Researcher: What is the target, and where is the site?

Modeller: It is a HAD family hydrolase from Sinirhodobacter populi, possibly just one domain. The site spans helices, strands and nearby loops. All structures and binding effects here are inferred by computation, not observed.

Researcher: The target sequence is: MSVTVTPALVFDCFGTLLHIRAPRNPWKAMLTEARRNSGSPKLDPRREPIPTIEAFAAACGVEFRPEWRHDLDTEIASIELAPGLDEVLHVLRRIGFRLALAGNLASPYVPAVERLLGDLVDVTCFSCDPDIRALKREPEFFEALRTRLGPSTSHILMVGDMTATYEDRRED

The starting design, a 74-residue minibinder, is: NEDKEEKKSMMKHIKAIFEYLEPLVSDPELKKELKKQYKKLEKAAKKDISFKEFINIFLKVLAKLAKKVEKELQ

This is the structural model for those sequences.
Amino acid sequence: MSVTVTPALVFDCFGTLLHIRAPRNPWKAMLTEARRNSGSPKLDPRREPIPTIEAFAAACGVEFRPEWRHDLDTEIASIELAPGLDEVLHVLRRIGFRLALAGNLASPYVPAVERLLGDLVDVTCFSCDPDIRALKREPEFFEALRTRLGPSTSHILMVGDMTATYEDRRED
Amino acid sequence: NEDKEEKKSMMKHIKAIFEYLEPLVSDPELKKELKKQYKKLEKAAKKDISFKEFINIFLKVLAKLAKKVEKELQ
Repeated sequence: MSVTVTPALVFDCFGTLLHIRAPRNPWKAMLTEARRNSGSPKLDPRREPIPTIEAFAAACGVEFRPEWRHDLDTEIASIELAPGLDEVLHVLRRIGFRLALAGNLASPYVPAVERLLGDLVDVTCFSCDPDIRALKREPEFFEALRTRLGPSTSHILMVGDMTATYEDRRED
Repeated sequence: NEDKEEKKSMMKHIKAIFEYLEPLVSDPELKKELKKQYKKLEKAAKKDISFKEFINIFLKVLAKLAKKVEKELQ
């Protein structure tokens, strides 16, 4: 008997659908400085719903450097959807898949991801979401993803570097 | 190796995708193409290629097949 439930395709945001063409990695520079400061809190920008890099630096107890803002803006401006993928996502939805984005990313990237992909998918699930605050490999992330996809989703089909589902206990 | 296990796990998802697509298709040539592409992915999963390379192969296959399936449904 065929089940009437809907399969979902869950795509990783960066590295599969989206590419940062001008990588600068301001987070690495900032966190390296923060780790040199004894007593600085160990925060992960991918877990914190902190919307600006300036606020994140403050939360880490690090003096903000203007080049970090410039580097972040450069990265965000360079984010591109892989050519032709928008049509593929549209077609997959039309033939019956639910589509989701899953990503480990810092909050400042979310508006760009939403602009490029938000209308092409049914669900987003980001590590920095205030109600998630968990990386993809953690059970809390998968539970949030499953909830957002809804009870009618029978198969959650991972596409991309997605070794960190709740059912997959691999260490990354 | 870790890439090999990741491709093997991904093949379970790929199998489910193809099982979803197959009954949407009535054209015998497209059914044959689905089987051909699934076998191609099975072979690729066993090859000494990275998981990233495997995902790229799968996405190209999925794009091609999804477009053909949509065209038939119209």

How do they meet?

Modeller: Binder helix 1 lies along target L157 to V159 and reaches P7, L9 and F97. Binder helix 3 runs from target G160 and D161 to the helical face bearing V88, V91, L92, R94 and I95.

Researcher: Each variant changes the parent sequence, the best design so far. What does M10->R do in binder helix 1?

Modeller: It is computed to be unfavorable. Methionine packs against target M158 and V159, whereas arginine finds no lasting partner. A long, charged side chain probably fits poorly against this strand.

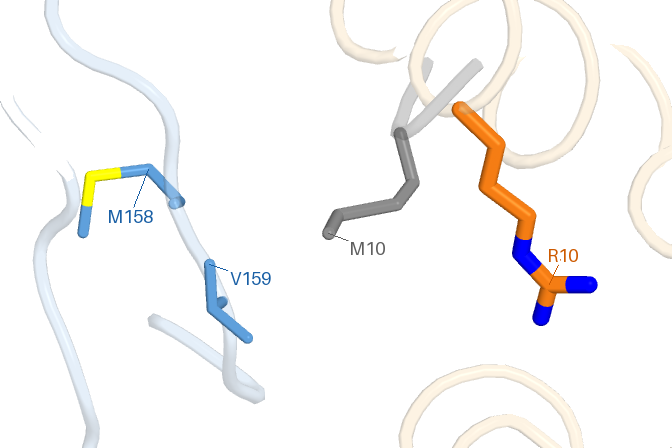
M10->R near target M158 and V159, with the old side chain gray, the new one orange and target residues blue. Each close-up shows one of several predicted models, with close polar atoms joined by dashes; the text goes by what most predictions agree on, which may be fewer bonds.

Researcher: And F58->I, in helix 3?

Modeller: That is computed to be unfavorable too. The ring rests on target V159, and the shorter isoleucine apparently cannot reach it. Binder L59 picks up target F11, but binder L62 loses target L92.

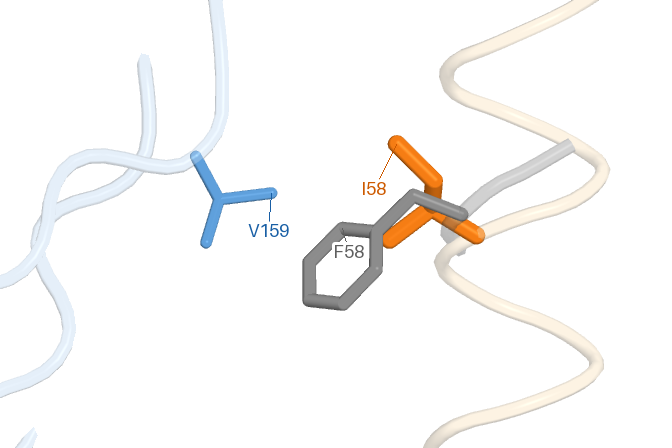
F58->I beside target V159.

Researcher: What about E70->D, farther along that helix?

Modeller: The substitution is computed to be favorable and enters the parent sequence. Aspartate keeps the salt bridge to target R94 and the packing on V91 and I95, while binder L59 gains target F11. A shorter acid may hold the bridge with less flexibility, though such similar contacts leave the cause uncertain.

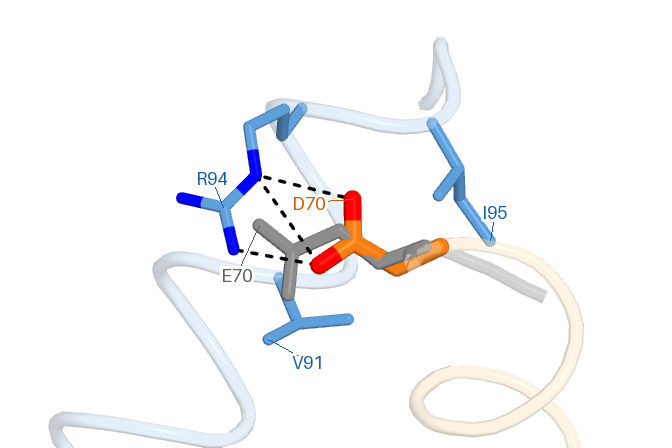
E70->D with target V91, R94 and I95.

Researcher: How does A66->S fare, also in helix 3?

Modeller: It is computed to be strongly unfavorable. Alanine sits against target L92, while serine touches V91 instead. Binder A63 also loses target V88, and binder D70 loses target I95. A hydroxyl is probably costly on this nonpolar face.

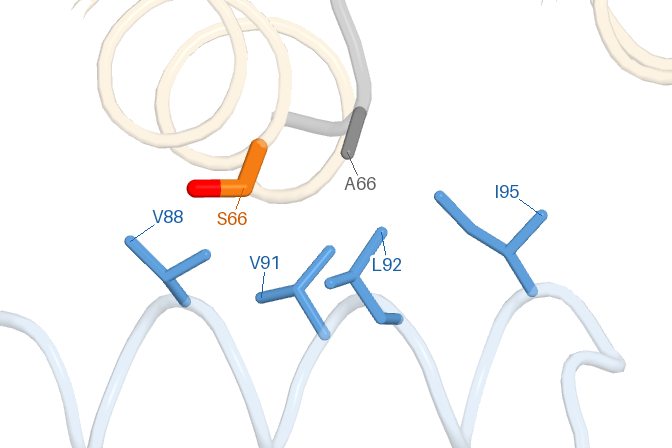
A66->S among target V88, V91, L92 and I95.

Researcher: Back in helix 1, what about L21->I?

Modeller: The swap is computed to be unfavorable. The side chain trades target F97 for I95, and binder L59 and A63 lose contacts. Both isomers are hydrophobic, so their shapes presumably seat the binder differently.

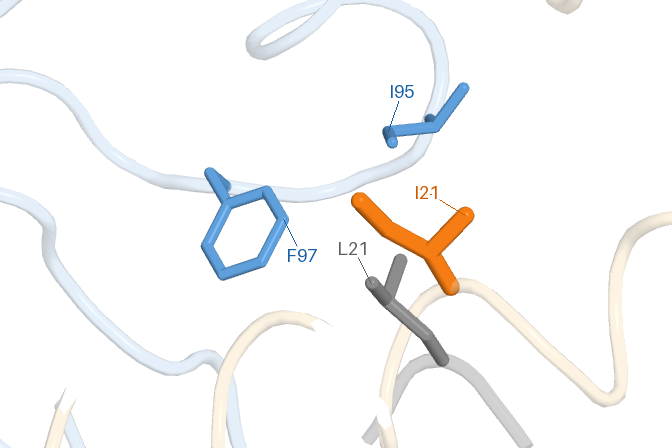
L21->I near target I95 and F97.

Researcher: What follows from F51->T in helix 3?

Modeller: Its effect is computed to be unfavorable. Phenylalanine covers target G160 and D161, but threonine makes no consistent contact. Glycine leaves backbone exposed for a flat ring to lie on, which may explain the value of phenylalanine.

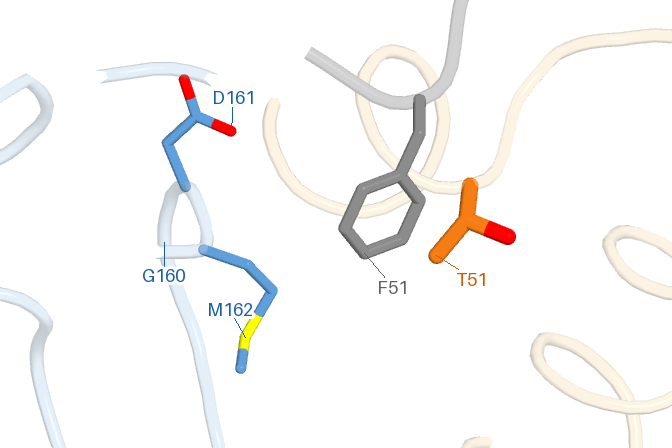
F51->T near target G160, D161 and M162.

Researcher: And Y20->I in helix 1?

Modeller: On this parent sequence, it is computed to be highly unfavorable. Tyrosine packs against target P7 and F97 and hydrogen-bonds to the I95 backbone. Isoleucine cannot form that side-chain bond, which may matter here, but the variant has no reliable placement from which to read contacts.

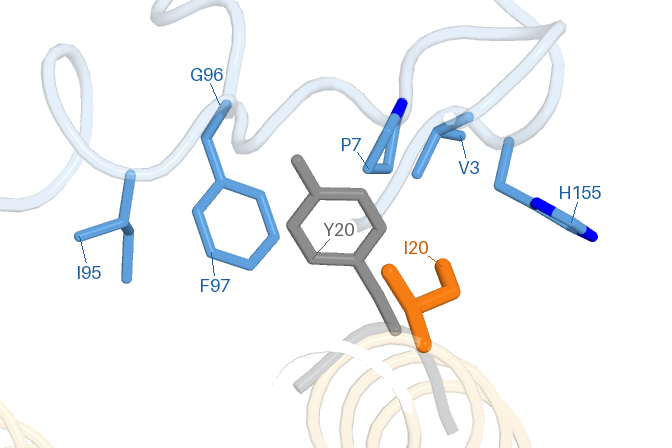
Y20->I, overlaid on the earlier design's pose, near target P7, I95 and F97.

Researcher: What happens with V69->D in helix 3?

Modeller: This is computed to be unfavorable by a wide margin. Valine meets target I95, and with aspartate the binding arrangement becomes uncertain. Pressing a charge against a hydrocarbon side chain likely strips away water without compensation.

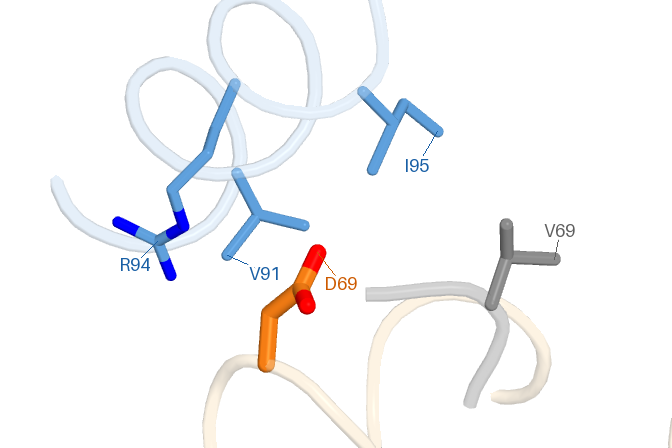
V69->D, superimposed on the earlier design's pose, near target V91, R94 and I95.

Researcher: What does M10->Q do?

Modeller: Glutamine is computed to be favorable and is carried forward. It replaces methionine's packing with hydrogen bonds to the backbone of target M158 and G160. Its neutral amide can both donate and accept bonds, which seems to suit this exposed backbone better than arginine does.

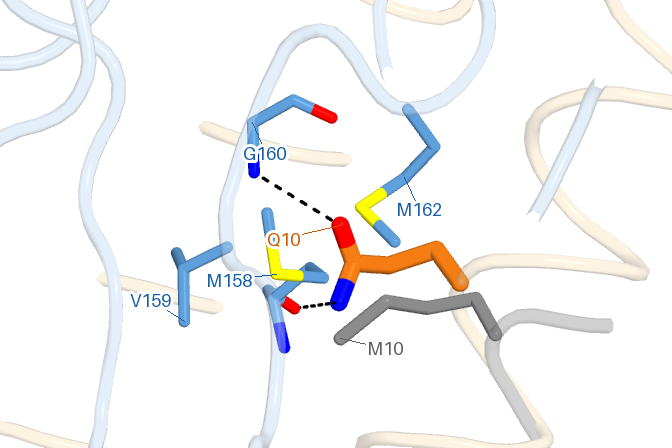
M10->Q with target M158, V159 and G160.

Researcher: What about E6->K/Y20->I/K52->Q together?

Modeller: The combination is computed to be favorable, and all three join the parent sequence. In helix 1, K6 turns a like-charge encounter with target D161 into a salt bridge. In helix 3, Q52 hydrogen-bonds to the backbone of target G15, where lysine has no regular partner. I20 keeps target P7 and F97 but gives up the bond to I95.

No single substitution can take the credit. The new polar contacts, perhaps with Q10, may offset the loss of tyrosine, which is evidently dispensable in this setting.

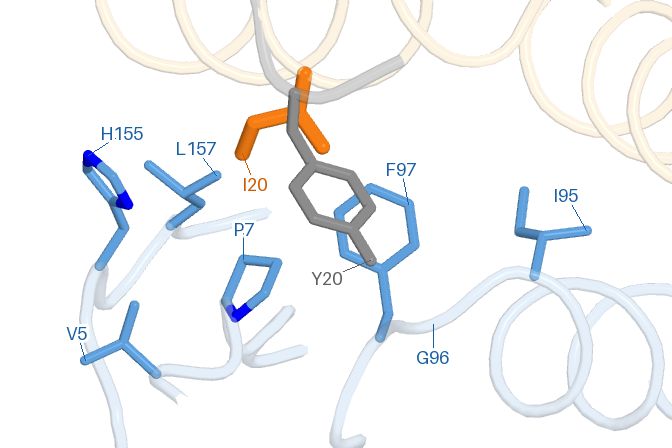
Y20->I near target P7, I95 and F97.

Researcher: And I20->L from there?

Modeller: It is computed to be about neutral, so I20 stays. Leucine retains target P7 and F97 and adds H155. Either aliphatic shape appears adequate, and an extra contact need not bring a gain.

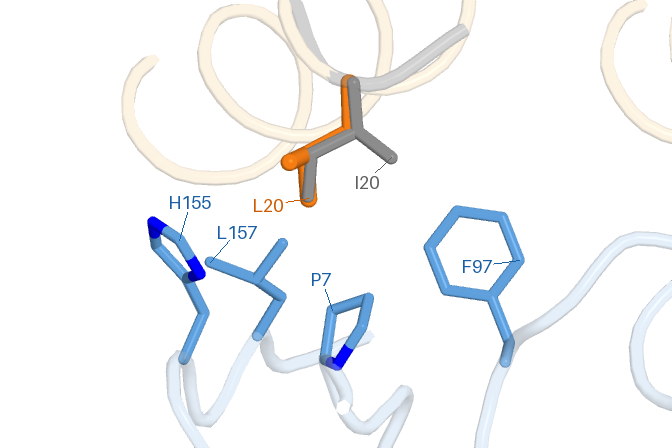
I20->L with target P7, F97 and H155.

Researcher: How about I17->Y in helix 1?

Modeller: Tyrosine is computed to be unfavorable. Isoleucine packs on target L9 and L157. The ring keeps both, extends to F97, H155 and I156, and hydrogen-bonds to the A8 and H155 backbone. However, binder H13 loses its packing and backbone bond with target M158, and binder A16 loses target L157. The added bulk may displace its neighbors.

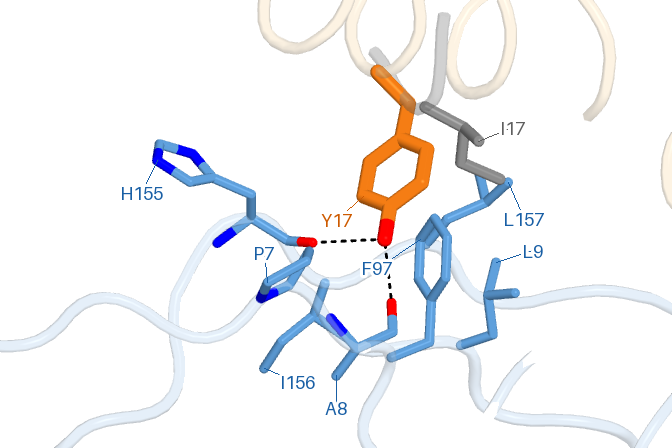
I17->Y, with the old binder overlaid on the new pose, near target A8, L9, H155 and L157.

Researcher: What comes of E2->A/L21->E/D70->N?

Modeller: Together they are computed to be very unfavorable, with no dependable binding position. E2, in helix 1, has no sustained contact to lose. L21->E puts charge where leucine meets target F97, and D70->N removes the charge paired with target R94. Either could contribute, but their effects cannot be separated.

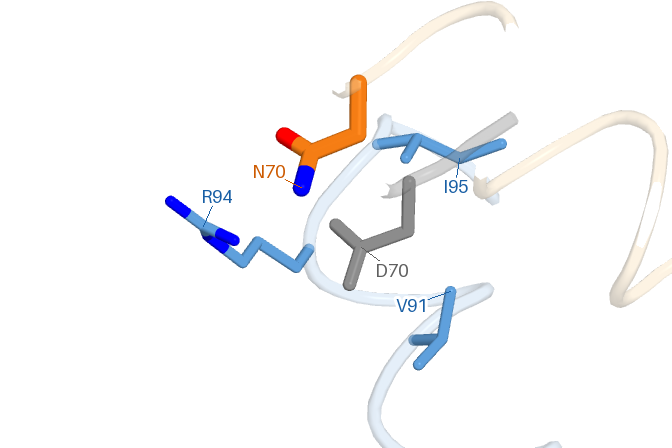
D70->N near target V91, R94 and I95.

Researcher: And A16->P/F51->R/L62->Q?

Modeller: That set is computed to be sharply unfavorable, leaving the complex poorly defined. Proline could distort helix 1 where alanine touches target L157. Arginine removes the ring over target G160 and D161, and glutamine brings polarity to the contact with target L92. Any of them might be responsible.

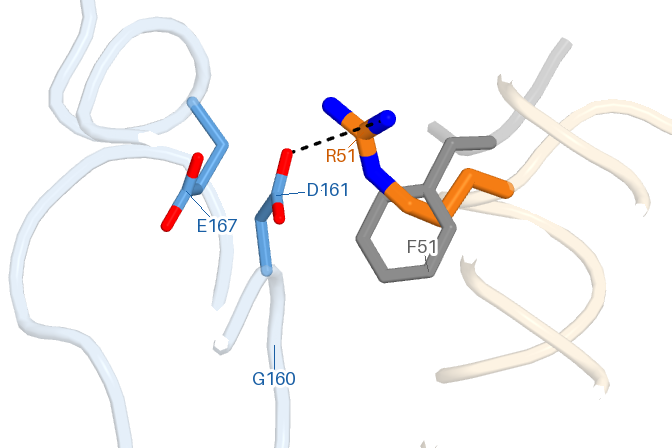
F51->R near target G160, D161 and E167.

Researcher: What about F18->M in helix 1?

Modeller: The change is computed to be essentially neutral and is not kept. Neither side chain engages the target steadily, which probably explains the tolerance.

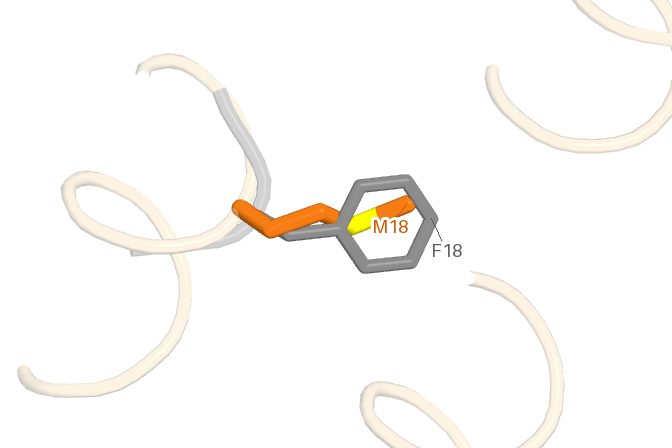
F18->M, with no target residue near enough to draw.

Researcher: How does L21->V/I55->V/D70->A compare?

Modeller: Overall it is computed to be roughly neutral, so the parent sequence stands. V21 keeps target F97 and adds I95. In helix 3, V55 leaves target G160 and only grazes T16 and V159, while A70 loses the R94 bridge and just brushes E87 and V91. Binder L62, A63 and A66 also lose their packing.

Meanwhile, binder S9 bonds to the backbone of target A164, and binder H13 gains target L157. A shifted fit may balance the losses, so the R94 bridge seems replaceable in this combination.

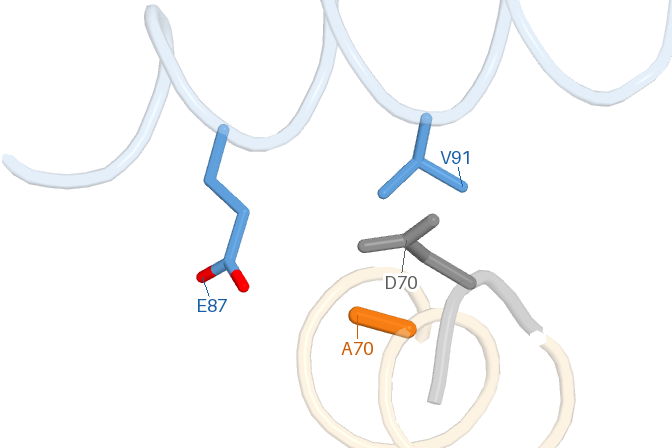
D70->A, with the old binder superimposed on the new pose, near target E87 and V91.

Researcher: And F51->Y/L62->F/V69->T?

Modeller: These are jointly computed to be strongly unfavorable, and no trustworthy pose emerges. They add a hydroxyl to the ring over target G160 and D161, enlarge the side chain against target L92, and introduce polarity beside target I95. Crowding or buried hydroxyls could be the cause, but none is isolated.

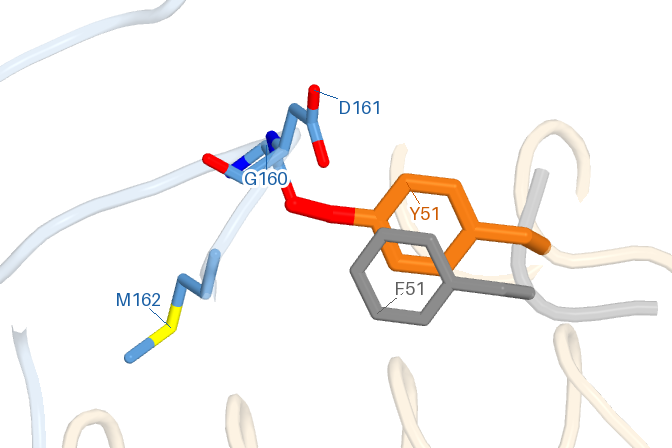
F51->Y near target G160, D161 and M162.

Researcher: Which design is best overall?

Modeller: The one carrying E6->K/M10->Q/Y20->I/K52->Q/E70->D. It is computed to be far more favorable than the start, with a confidently predicted interface.

Its sequence is: NEDKEKKKSQMKHIKAIFEILEPLVSDPELKKELKKQYKKLEKAAKKDISFQEFINIFLKVLAKLAKKVDKELQ

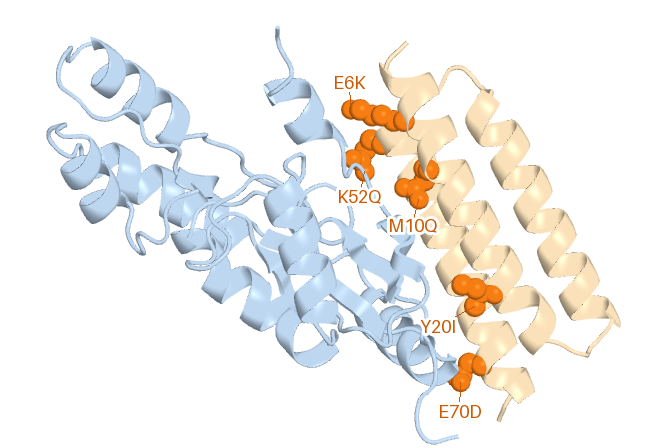
The final complex, with the target pale blue, the binder pale orange and side chains that differ from the start as orange spheres.

Researcher: What does this target want from a binder?

Modeller: The predictions favor well-fitted nonpolar packing supported by polar contacts. Binder A66 and V69 suit the target's L92 and I95 face, alongside L62. F51 and F58 supply rings over target G160 and V159. I17 fits target L9 and L157, while L21 meets F97.

They also favor binder Q10 against the target's M158 and G160 backbone, and the short acid D70 near target R94. K6 by target D161 and Q52 by target G15 are supported as a group with I20, and in that setting position 20 accepts leucine too.

The predictions argue against polar side chains at binder positions 66 and 69, shrinking the rings at 51 and 58, arginine at 10, tyrosine at 17 and isoleucine at 21. They also caution against removing Y20 without supporting changes elsewhere.